Substitutions in a minibinder against a DUF4165 domain-containing protein

The target is a DUF4165 domain-containing protein from Enterobacteriaceae.

Target sequence: MTLNLISGLDRYERVTVTRDSDKKVMYSSVSTKTSVADRIVAADGTEYYGKDMVLPALGEGTFTVVNETLDIRQTVVSTSTYHFIVD

Starting binder sequence: SRPRFLDIGTWIFKDDDGDVLLEVTLIGLTVTLKSDDTDLLALLSDDADIEDDNEVTFFFDNEDDIDSFLFSLAKKGKKNGYDLDFNILELSDN

This is the structural model for those sequences.
């Protein structure tokens, strides 16, 4: 199973996946810069930056993904939160 | 078993002081923007379906329109000195 992060700017993104039942951290990483070959160009010419994260086996349950966008000083400037289920 | 998102997401953007500047919430196909910065909210509220104090709401027909909308907010913000770099997470089997 892969998480795909798509963003409007090629920043470092710190992603953490937590199992909701016991709050165990199942995955944590900080992304690298997107290679030019992996950039996504929309029909209007807008570029997007894709980053793929291969998750370990999670088992059944509900999970929370937190993505922290980092500036050049390593300060969190934004946070996104998502919830998903494996059933 | 098949992984899927529960159609709930939240983006929190902070100002230079570390205070919440904008909160964007996705539930199903509905996006809500909350901000105490009335200039920012007015900037982003074009074509809002519901407007209230410090909160605007948009209804969508599909997820692709939502993605396009979120990235359009980033463009509007950047033209006016706000850093609203949205990101979208997707799940895939491989």
């Amino acid at each position: 199973m892969t998480l795909n992060l798509i963003s409007g700017l090629d920043r470092y993104e710190r992603v953490t996946v937590t199992r909701d039942s016991d709050k165990k951290v199942m995955y944590s990483s900080v992304s690298t810069k997107t290679s030019v070959a992996d950039r996504i160009v929309a029909a209007d010419g807008t570029e997007y930056y894709g980053k793929d994260m291969v998750l370990p086996a999670l088992g059944e349950g509900t999970f929370t993904v937190v993505n922290e966008t980092l500036d050049i000083r390593q300060t969190v400037v934004s946070t996104s939160t998502y919830h998903f289920i494996v059933d | 078993s098949r992984p899927r998102f529960l159609d709930i997401g939240t983006w929190i953007f902070k100002d230079d002081d570390g205070d919440v500047l904008l909160e964007v919430t996705l539930i199903g196909l509905t996006v809500t923007l909350k901000s105490d910065d009335t200039d920012l909210l007015a900037l982003l509220s074009d074509d809002a379906d519901i407007e209230d104090d410090n909160e605007v709401t948009f209804f969508f027909d599909n997820e692709d329109d939502i993605d396009s909308f979120l990235f359009s907010l980033a463009k509007k913000g950047k033209k006016n000195g706000y850093d609203l770099d949205f990101n979208i997470l997707e799940l895939s089997d491989n």

All structures and binding outcomes here are computed predictions, and none has been measured in an experiment.

Is binding of the starting design impaired by I8P/K14L/D16K/L89Y? Not at all; it is predicted to be greatly enhanced. Binder Leu14 keeps the backbone hydrogen bonding that Lys14 had with target Val77 and adds packing against Val76 and Val77, a nonpolar patch that plausibly suits leucine. Binder Tyr89 retains leucine's contacts with target Leu5, Val65 and Tyr82, reaches Leu3 and hydrogen-bonds to Asn67. Binder positions 8 and 16 have little or no target contact. This variant becomes the template, the best design so far, on which further substitutions are made.

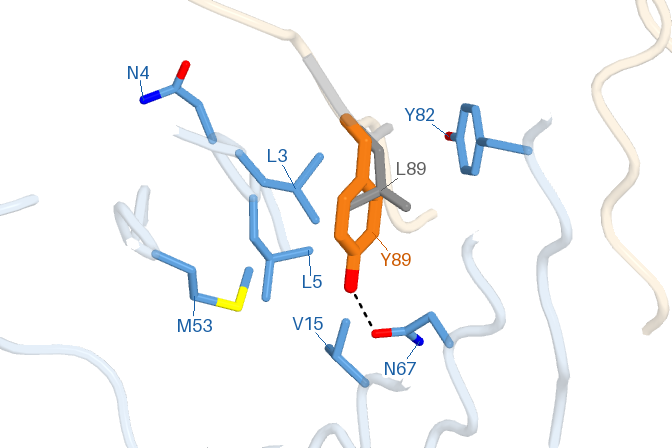
L89Y, with the old side chain in gray, the new one in orange and target residues, including Leu3, Leu5, Asn67 and Tyr82, in blue. Only one of the repeated predictions is pictured each time, with dashes for its possible hydrogen bonds; the text follows the consensus of the predictions, so the two can differ.

If R4M/S72N/D85R/L91I went into the binder, would the complex be more or less stable? Much less stable, by prediction. In the template, binder Arg4 forms a salt bridge with target Asp87, Asp85 hydrogen-bonds to the backbone of target Gly8, Leu91 rests on target Met1, Leu3 and Phe84, and Ser72 has no lasting contact. The variant cannot be placed reliably on the target, so there are no new contacts to explain the decline. The template stays.

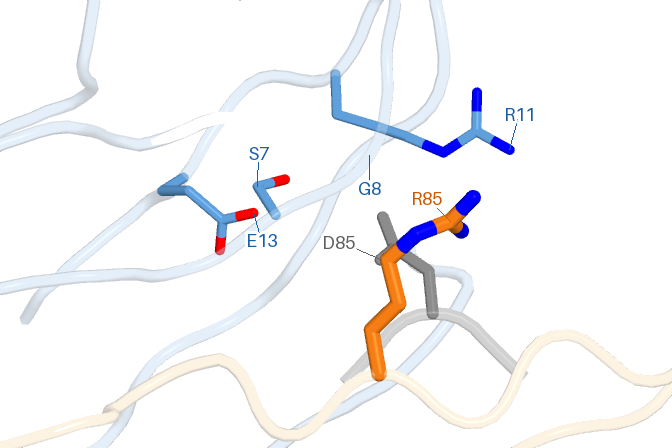
D85R, with target Ser7, Gly8, Arg11 and Glu13.

Does L14K/Y89L reduce how well the binder holds onto the target? Yes, the predicted hold is reduced. Both substitutions restore starting residues. Binder Lys14 only grazes target Val77, losing the packing and backbone pairing that leucine had, while binder Leu89 gives up target Leu3 and Asn67. This suggests that at least one of the two positions contributed to the earlier gain, without showing which. The template keeps Leu14 and Tyr89.

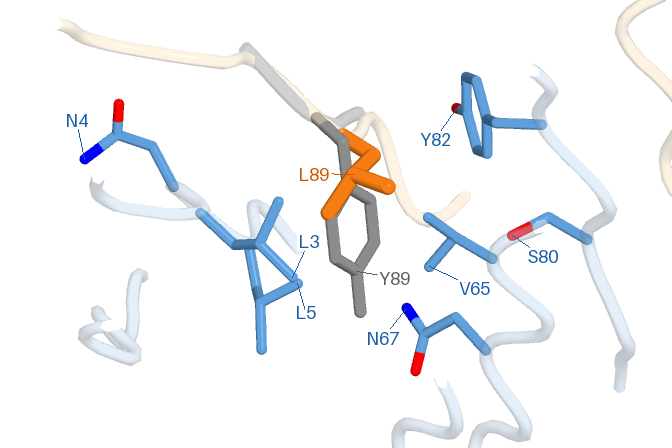
Y89L, with target Leu3, Leu5, Val65, Asn67 and Tyr82.

If we introduced G9I/S92Q, should we expect the binder to improve? Yes, a large improvement is expected. Binder Gly9 hardly meets the target, whereas Ile9 packs against target Tyr82. Isoleucine offers a nonpolar surface to that ring and favors strand geometry more than glycine does, which may explain the gain, although it is not tested alone. Binder Gln92 keeps the backbone pairing with target Thr2 but loses serine's hydrogen bond to Asn4. Both substitutions enter the template.

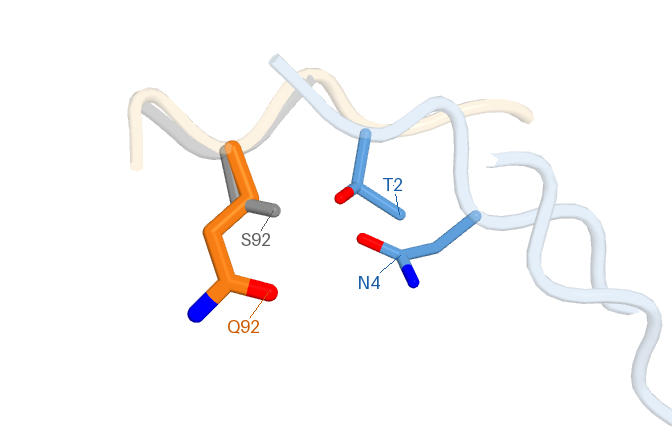
S92Q, with target Thr2 and Asn4.

What is the effect of P3Q/I12P/L14M/F86W on affinity? Predicted affinity decreases sharply. Proline has no backbone amide hydrogen to donate, and binder Pro12 loses the pairing that Ile12 had with target Thr79. The strand around it loosens too: binder Thr10 parts from target Thr81, and Met14 no longer holds target Val76 and Val77. This disruption probably outweighs the new packing of binder Trp86 on target Ile6, Gly8 and Tyr48. Binder position 3 touches target Met1 either way. The template is unchanged.

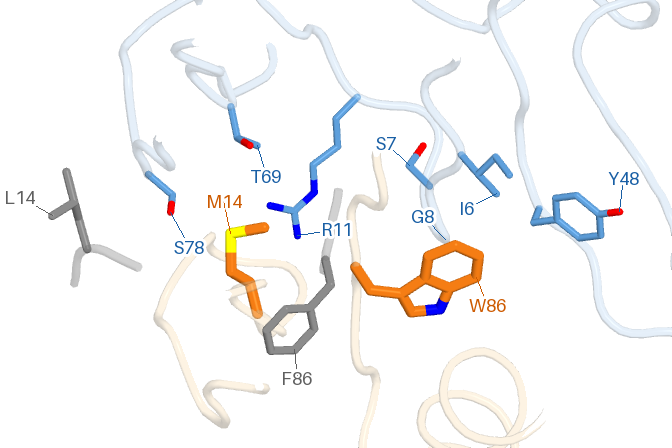
F86W and L14M, with target Ile6, Gly8, Arg11, Tyr48, Thr69 and Ser78.

Is it true that K75H/Q92Y/N94Q would leave binding unaffected? No, predicted binding would drop steeply. Binder Lys75 reaches from a helix to form a salt bridge with target Asp44, which the shorter, mostly uncharged histidine does not replace. Binder Gln94 loses asparagine's hydrogen bond to target Thr2. Binder Tyr92 adds packing on target Asn4, apparently too little to make up for the lost polar contacts. None of these is carried forward.

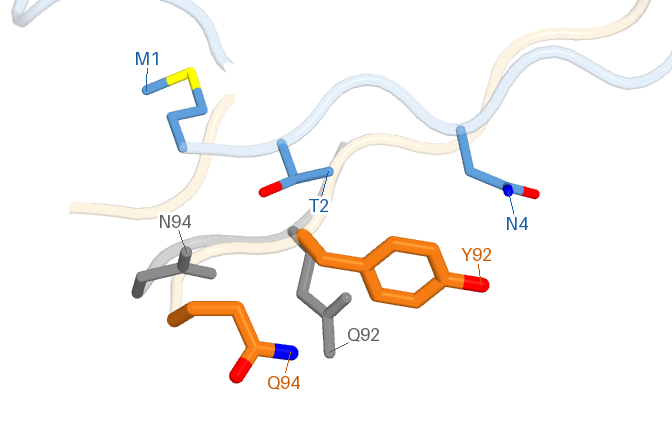
Q92Y and N94Q, with target Met1, Thr2 and Asn4.

Is binding impaired by L6Q/F13L/I88Y? Yes, it is predicted to be severely impaired. Binder Leu6 lies against target His83, Phe84 and Ile85, and the polar glutamine loses Phe84. Binder Leu13 only brushes target Ser78, where phenylalanine had packed. Binder Tyr88 keeps its backbone pairing with target Ile6 and adds side-chain contact there, but the thinner packing at the other two positions may matter more. The template stands.

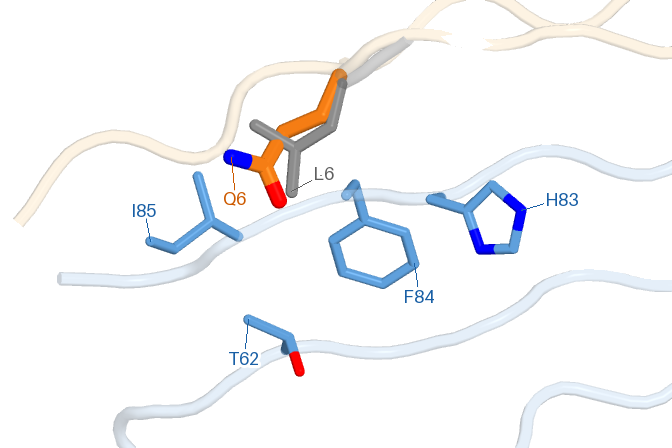
L6Q, with target Thr62, His83, Phe84 and Ile85.

Would L6Q/I9L/K78F/D85T make the complex more or less stable? Far less stable, according to the prediction. Binder Gln6 now loses both Phe84 and Ile85 of the target, again hinting that this position needs a nonpolar side chain. Binder Thr85 touches target Ser7 and Gly8 but lacks aspartate's hydrogen bonds to Ser7 and the backbone of Gly8 and Leu9. Binder Leu9 still meets target Tyr82, and position 78 has little contact before or after. The variant is set aside.

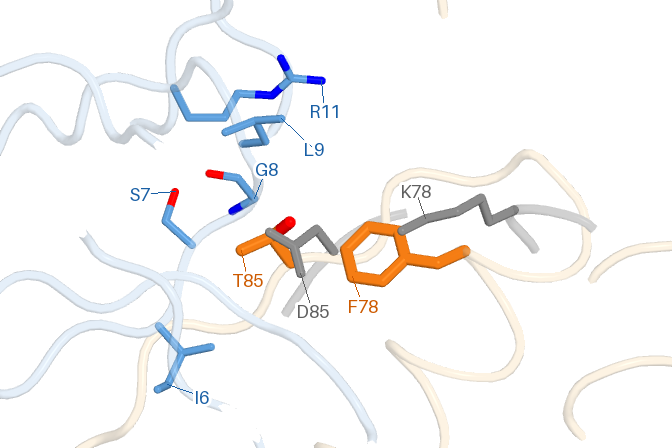
D85T and K78F, with target Ile6, Ser7, Gly8, Leu9 and Arg11.

Does D85P/Y89L/Q92T weaken the binder's hold on the target? Yes, the modelled hold is weaker. Proline's side chain cannot hydrogen-bond, and binder position 85 moves from target Ser7, Gly8 and Leu9 toward Thr69 and Ser78. Binder Leu89 loses tyrosine's contacts with target Leu3, Met53 and Asn67, while Thr92 gains a hydrogen bond to target Asn4. Elsewhere, binder Arg4 lets go of target Ile85 and Asp87. With losses so scattered, no single cause stands out, and the template remains.

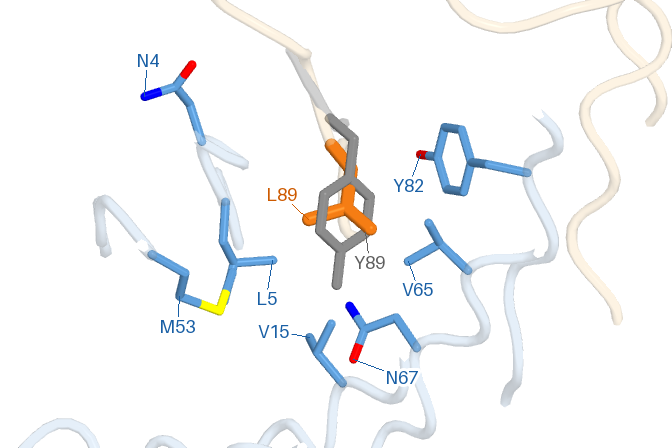
Y89L, with target Leu5, Met53, Val65, Asn67 and Tyr82.

Should we expect R4H/Y89L/L91I to improve the binder? Yes, improvement is expected. Binder His4 keeps arginine's backbone pairing and packing with target Ile85 but loses the salt bridge to Asp87. Binder Leu89 gives up target Met53 and Asn67 yet covers Leu3, Leu5, Val65 and Tyr82, and Ile91 meets target Met1, Leu3 and Phe84 just as leucine did. Binder Asn87 gains a hydrogen bond to target Lys33. These contacts do not readily explain the gain, but it appears that neither Tyr89 nor the Arg4 salt bridge is essential. This variant is the new template.

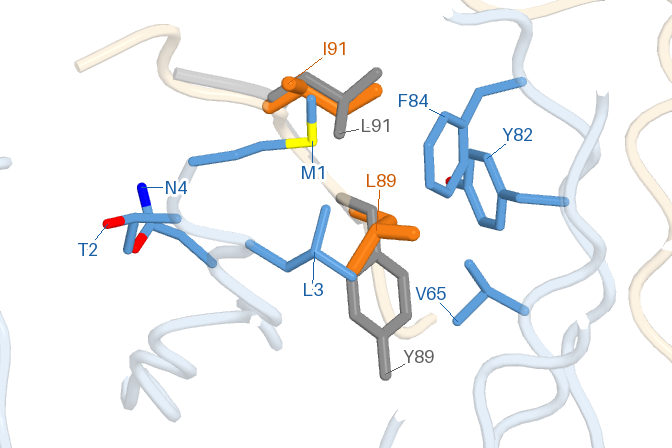
Y89L and L91I, with target Met1, Leu3, Val65, Tyr82 and Phe84.

How does L14I/L89D/I91V affect affinity for the target? Computed affinity falls a long way. Each position gives up nonpolar contact: binder Ile14 loses target Val76, Asp89 loses target Leu3 and Val65, and the smaller Val91 no longer reaches target Phe84. Asp89 does hydrogen-bond to target Asn67 and Tyr82, but placing a charge among hydrophobic side chains is likely to cost more than those bonds return. The template is retained.

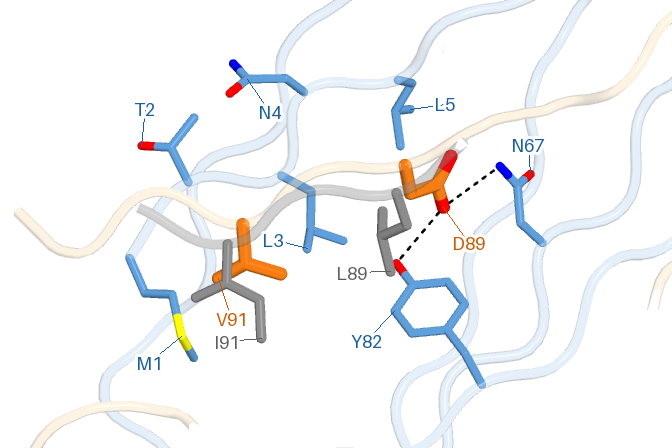
L89D and I91V, with target Met1, Leu3, Leu5, Asn67 and Tyr82.

Would I12Q/F13T/I88M leave binding as it is? No, binding is predicted to drop. Binder positions 12 and 88 keep their backbone pairing with target Thr79 and Ile6, respectively, and Gln12 adds a hydrogen bond to Thr79. The small Thr13, however, only skims target Ser78, where the phenylalanine ring had rested. That loss may contribute, as may replacing two strand-favoring isoleucines. The template does not change.

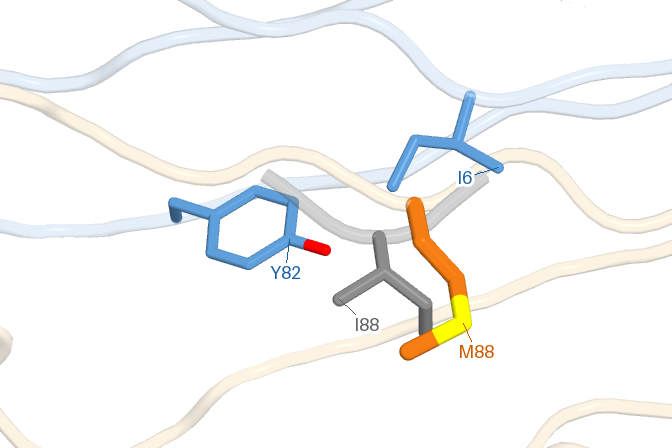
I88M, with target Ile6 and Tyr82.

Is binding impaired by F5L/I9K/D85P/E90D? Yes, the prediction is that it is impaired. Binder Phe5 packs against the rings of target Tyr82 and Phe84, which the smaller leucine scarcely reaches. Binder Pro85 again abandons aspartate's hydrogen bonds to target Ser7, Gly8 and Leu9, settling against Arg11 and Thr69. Binder Lys9 still touches target Tyr82 and Asp90 still pairs with target Asn4, so positions 5 and 85 are the more visible suspects. These substitutions are not kept.

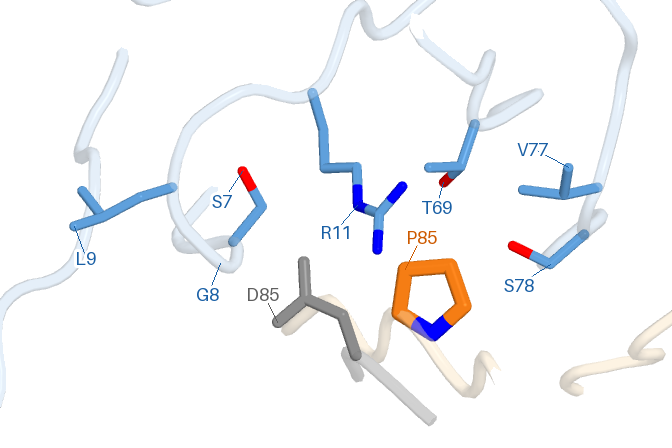
D85P, with target Ser7, Gly8, Leu9, Arg11 and Thr69.

With I9N/I91E in the binder, would the complex be more or less stable? It is predicted to be much less stable. No dependable bound structure emerges, so any explanation rests on the template, where binder Ile9 covers target Tyr82 and Ile91 sits against target Met1, Leu3 and Phe84. An amide and a carboxylate would be poor partners for these largely nonpolar surfaces, and either could be responsible. Both isoleucines stay.

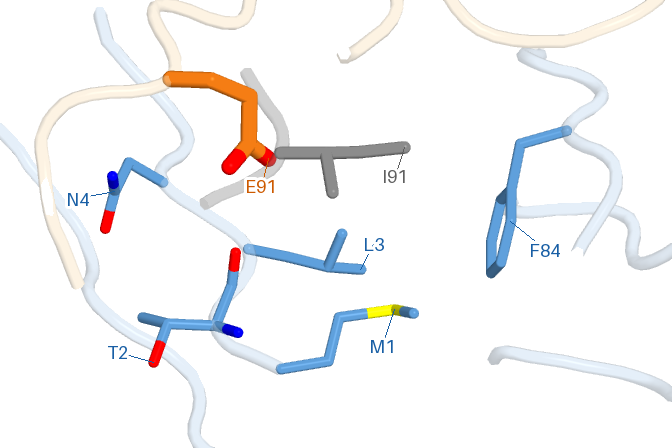
I91E, with the variant laid onto the template's pose beside target Met1, Leu3 and Phe84.

Does T10S/L89Q reduce the binder's hold on the target? Yes, the predicted hold is greatly reduced. Binder Ser10 preserves the backbone pairing with target Thr81. Binder Gln89 gains a hydrogen bond to target Ser80 but, like aspartate before it, loses Leu3 and Val65. This suggests that even an uncharged polar side chain suits the site poorly, though serine's weaker preference for strands could also play a part. The template is left as it is.

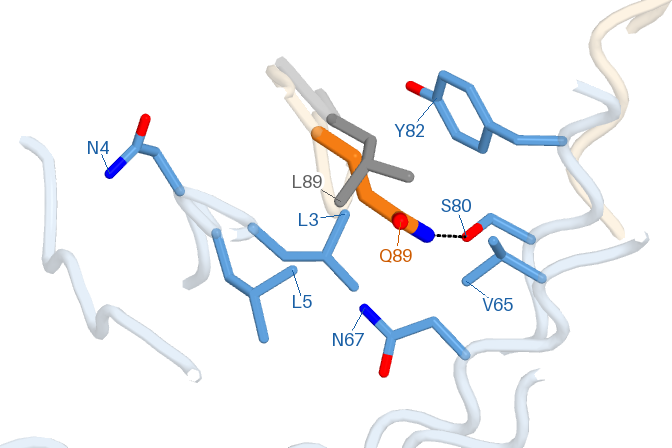
L89Q, with target Leu3, Leu5, Val65, Ser80 and Tyr82.

If we introduced H4W/D7Y, should we expect a better binder? No, expect a large decline. Binder Trp4 keeps the backbone pairing with target Ile85, but its bulky ring packs on Asp87 instead of Ile85, and nearby binder Leu6 loses target Phe84. Binder position 7 has no persistent target contact as either residue. A disturbed fit along this strand is a possible cause, though these shifts seem modest for so large a drop. The template keeps His4 and Asp7.

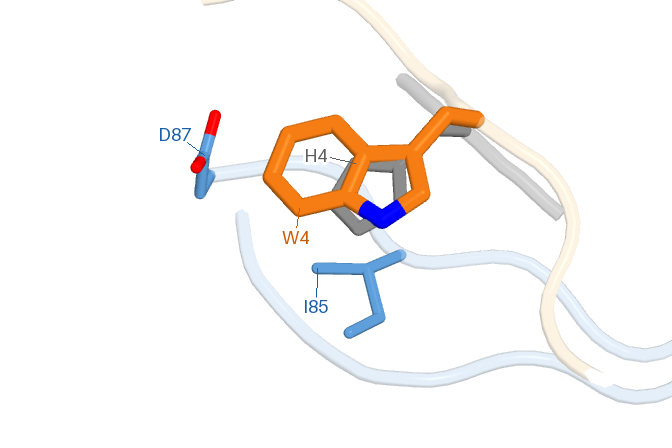
H4W, with target Ile85 and Asp87.

What does S1N/F5M/W11K do to affinity? Predicted affinity decreases. Binder Asn1, unlike serine, hydrogen-bonds to target Glu60, and Lys11 keeps tryptophan's contact with target Ser80 while adding hydrogen bonds to Ser80 and Tyr82. Binder Met5, however, touches target Tyr82 without reaching Phe84. The added polar contacts apparently do not compensate for the loss of two aromatic side chains, and the template stays.

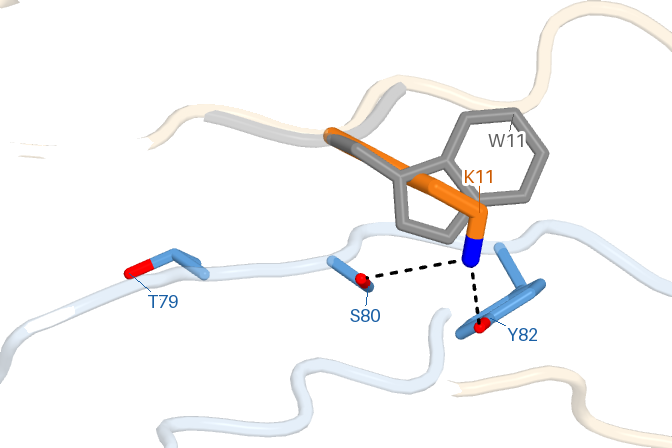
W11K, with target Thr79, Ser80 and Tyr82.

The best design overall is the variant made with R4H/Y89L/L91I. It differs from the start by R4H/I8P/G9I/K14L/D16K/L91I/S92Q, with position 89 back at leucine, and it is predicted to bind far better, through a confidently modelled interface.

Final binder sequence: SRPHFLDPITWIFLDKDGDVLLEVTLIGLTVTLKSDDTDLLALLSDDADIEDDNEVTFFFDNEDDIDSFLFSLAKKGKKNGYDLDFNILEIQDN

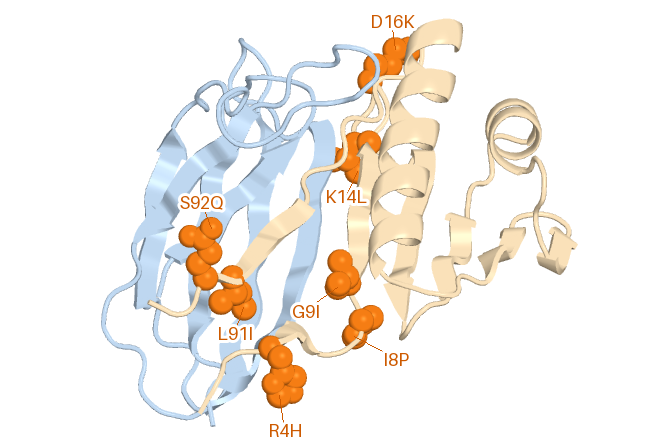
The whole final complex, with the target in pale blue, the binder in pale orange and the side chains that differ from the start as orange spheres.

The predictions favor a binder that pairs backbone to backbone with both ends of the target sequence. Binder positions 4, 6, 10, 12 and 14 run along the target from Ile85 to Val77, and positions 88, 90 and 92 pair with target Ile6, Asn4 and Thr2. Between and alongside these pairings, they favor nonpolar side chains: binder Phe5, Leu6 and Ile91 around target Phe84, Ile9 on target Tyr82, Leu14 on target Val76 and Val77, and leucine or tyrosine at binder position 89 over target Leu3, Leu5 and Val65. Aromatic binder residues Trp11 and Phe13 cover target Ser80 and Ser78. The best design also keeps binder Asp85 hydrogen-bonded to target Ser7, Gly8 and Leu9, and Lys75 paired with target Asp44.

The predictions disfavor proline within a pairing strand, small polar or charged side chains at binder positions 6, 9, 89 and 91, smaller replacements for the aromatic residues, and loss of Asp85. Extra hydrogen bonds generally do not rescue variants that give up nonpolar packing. Because every variant combines substitutions, these preferences are inferences, best supported where the same pattern recurs.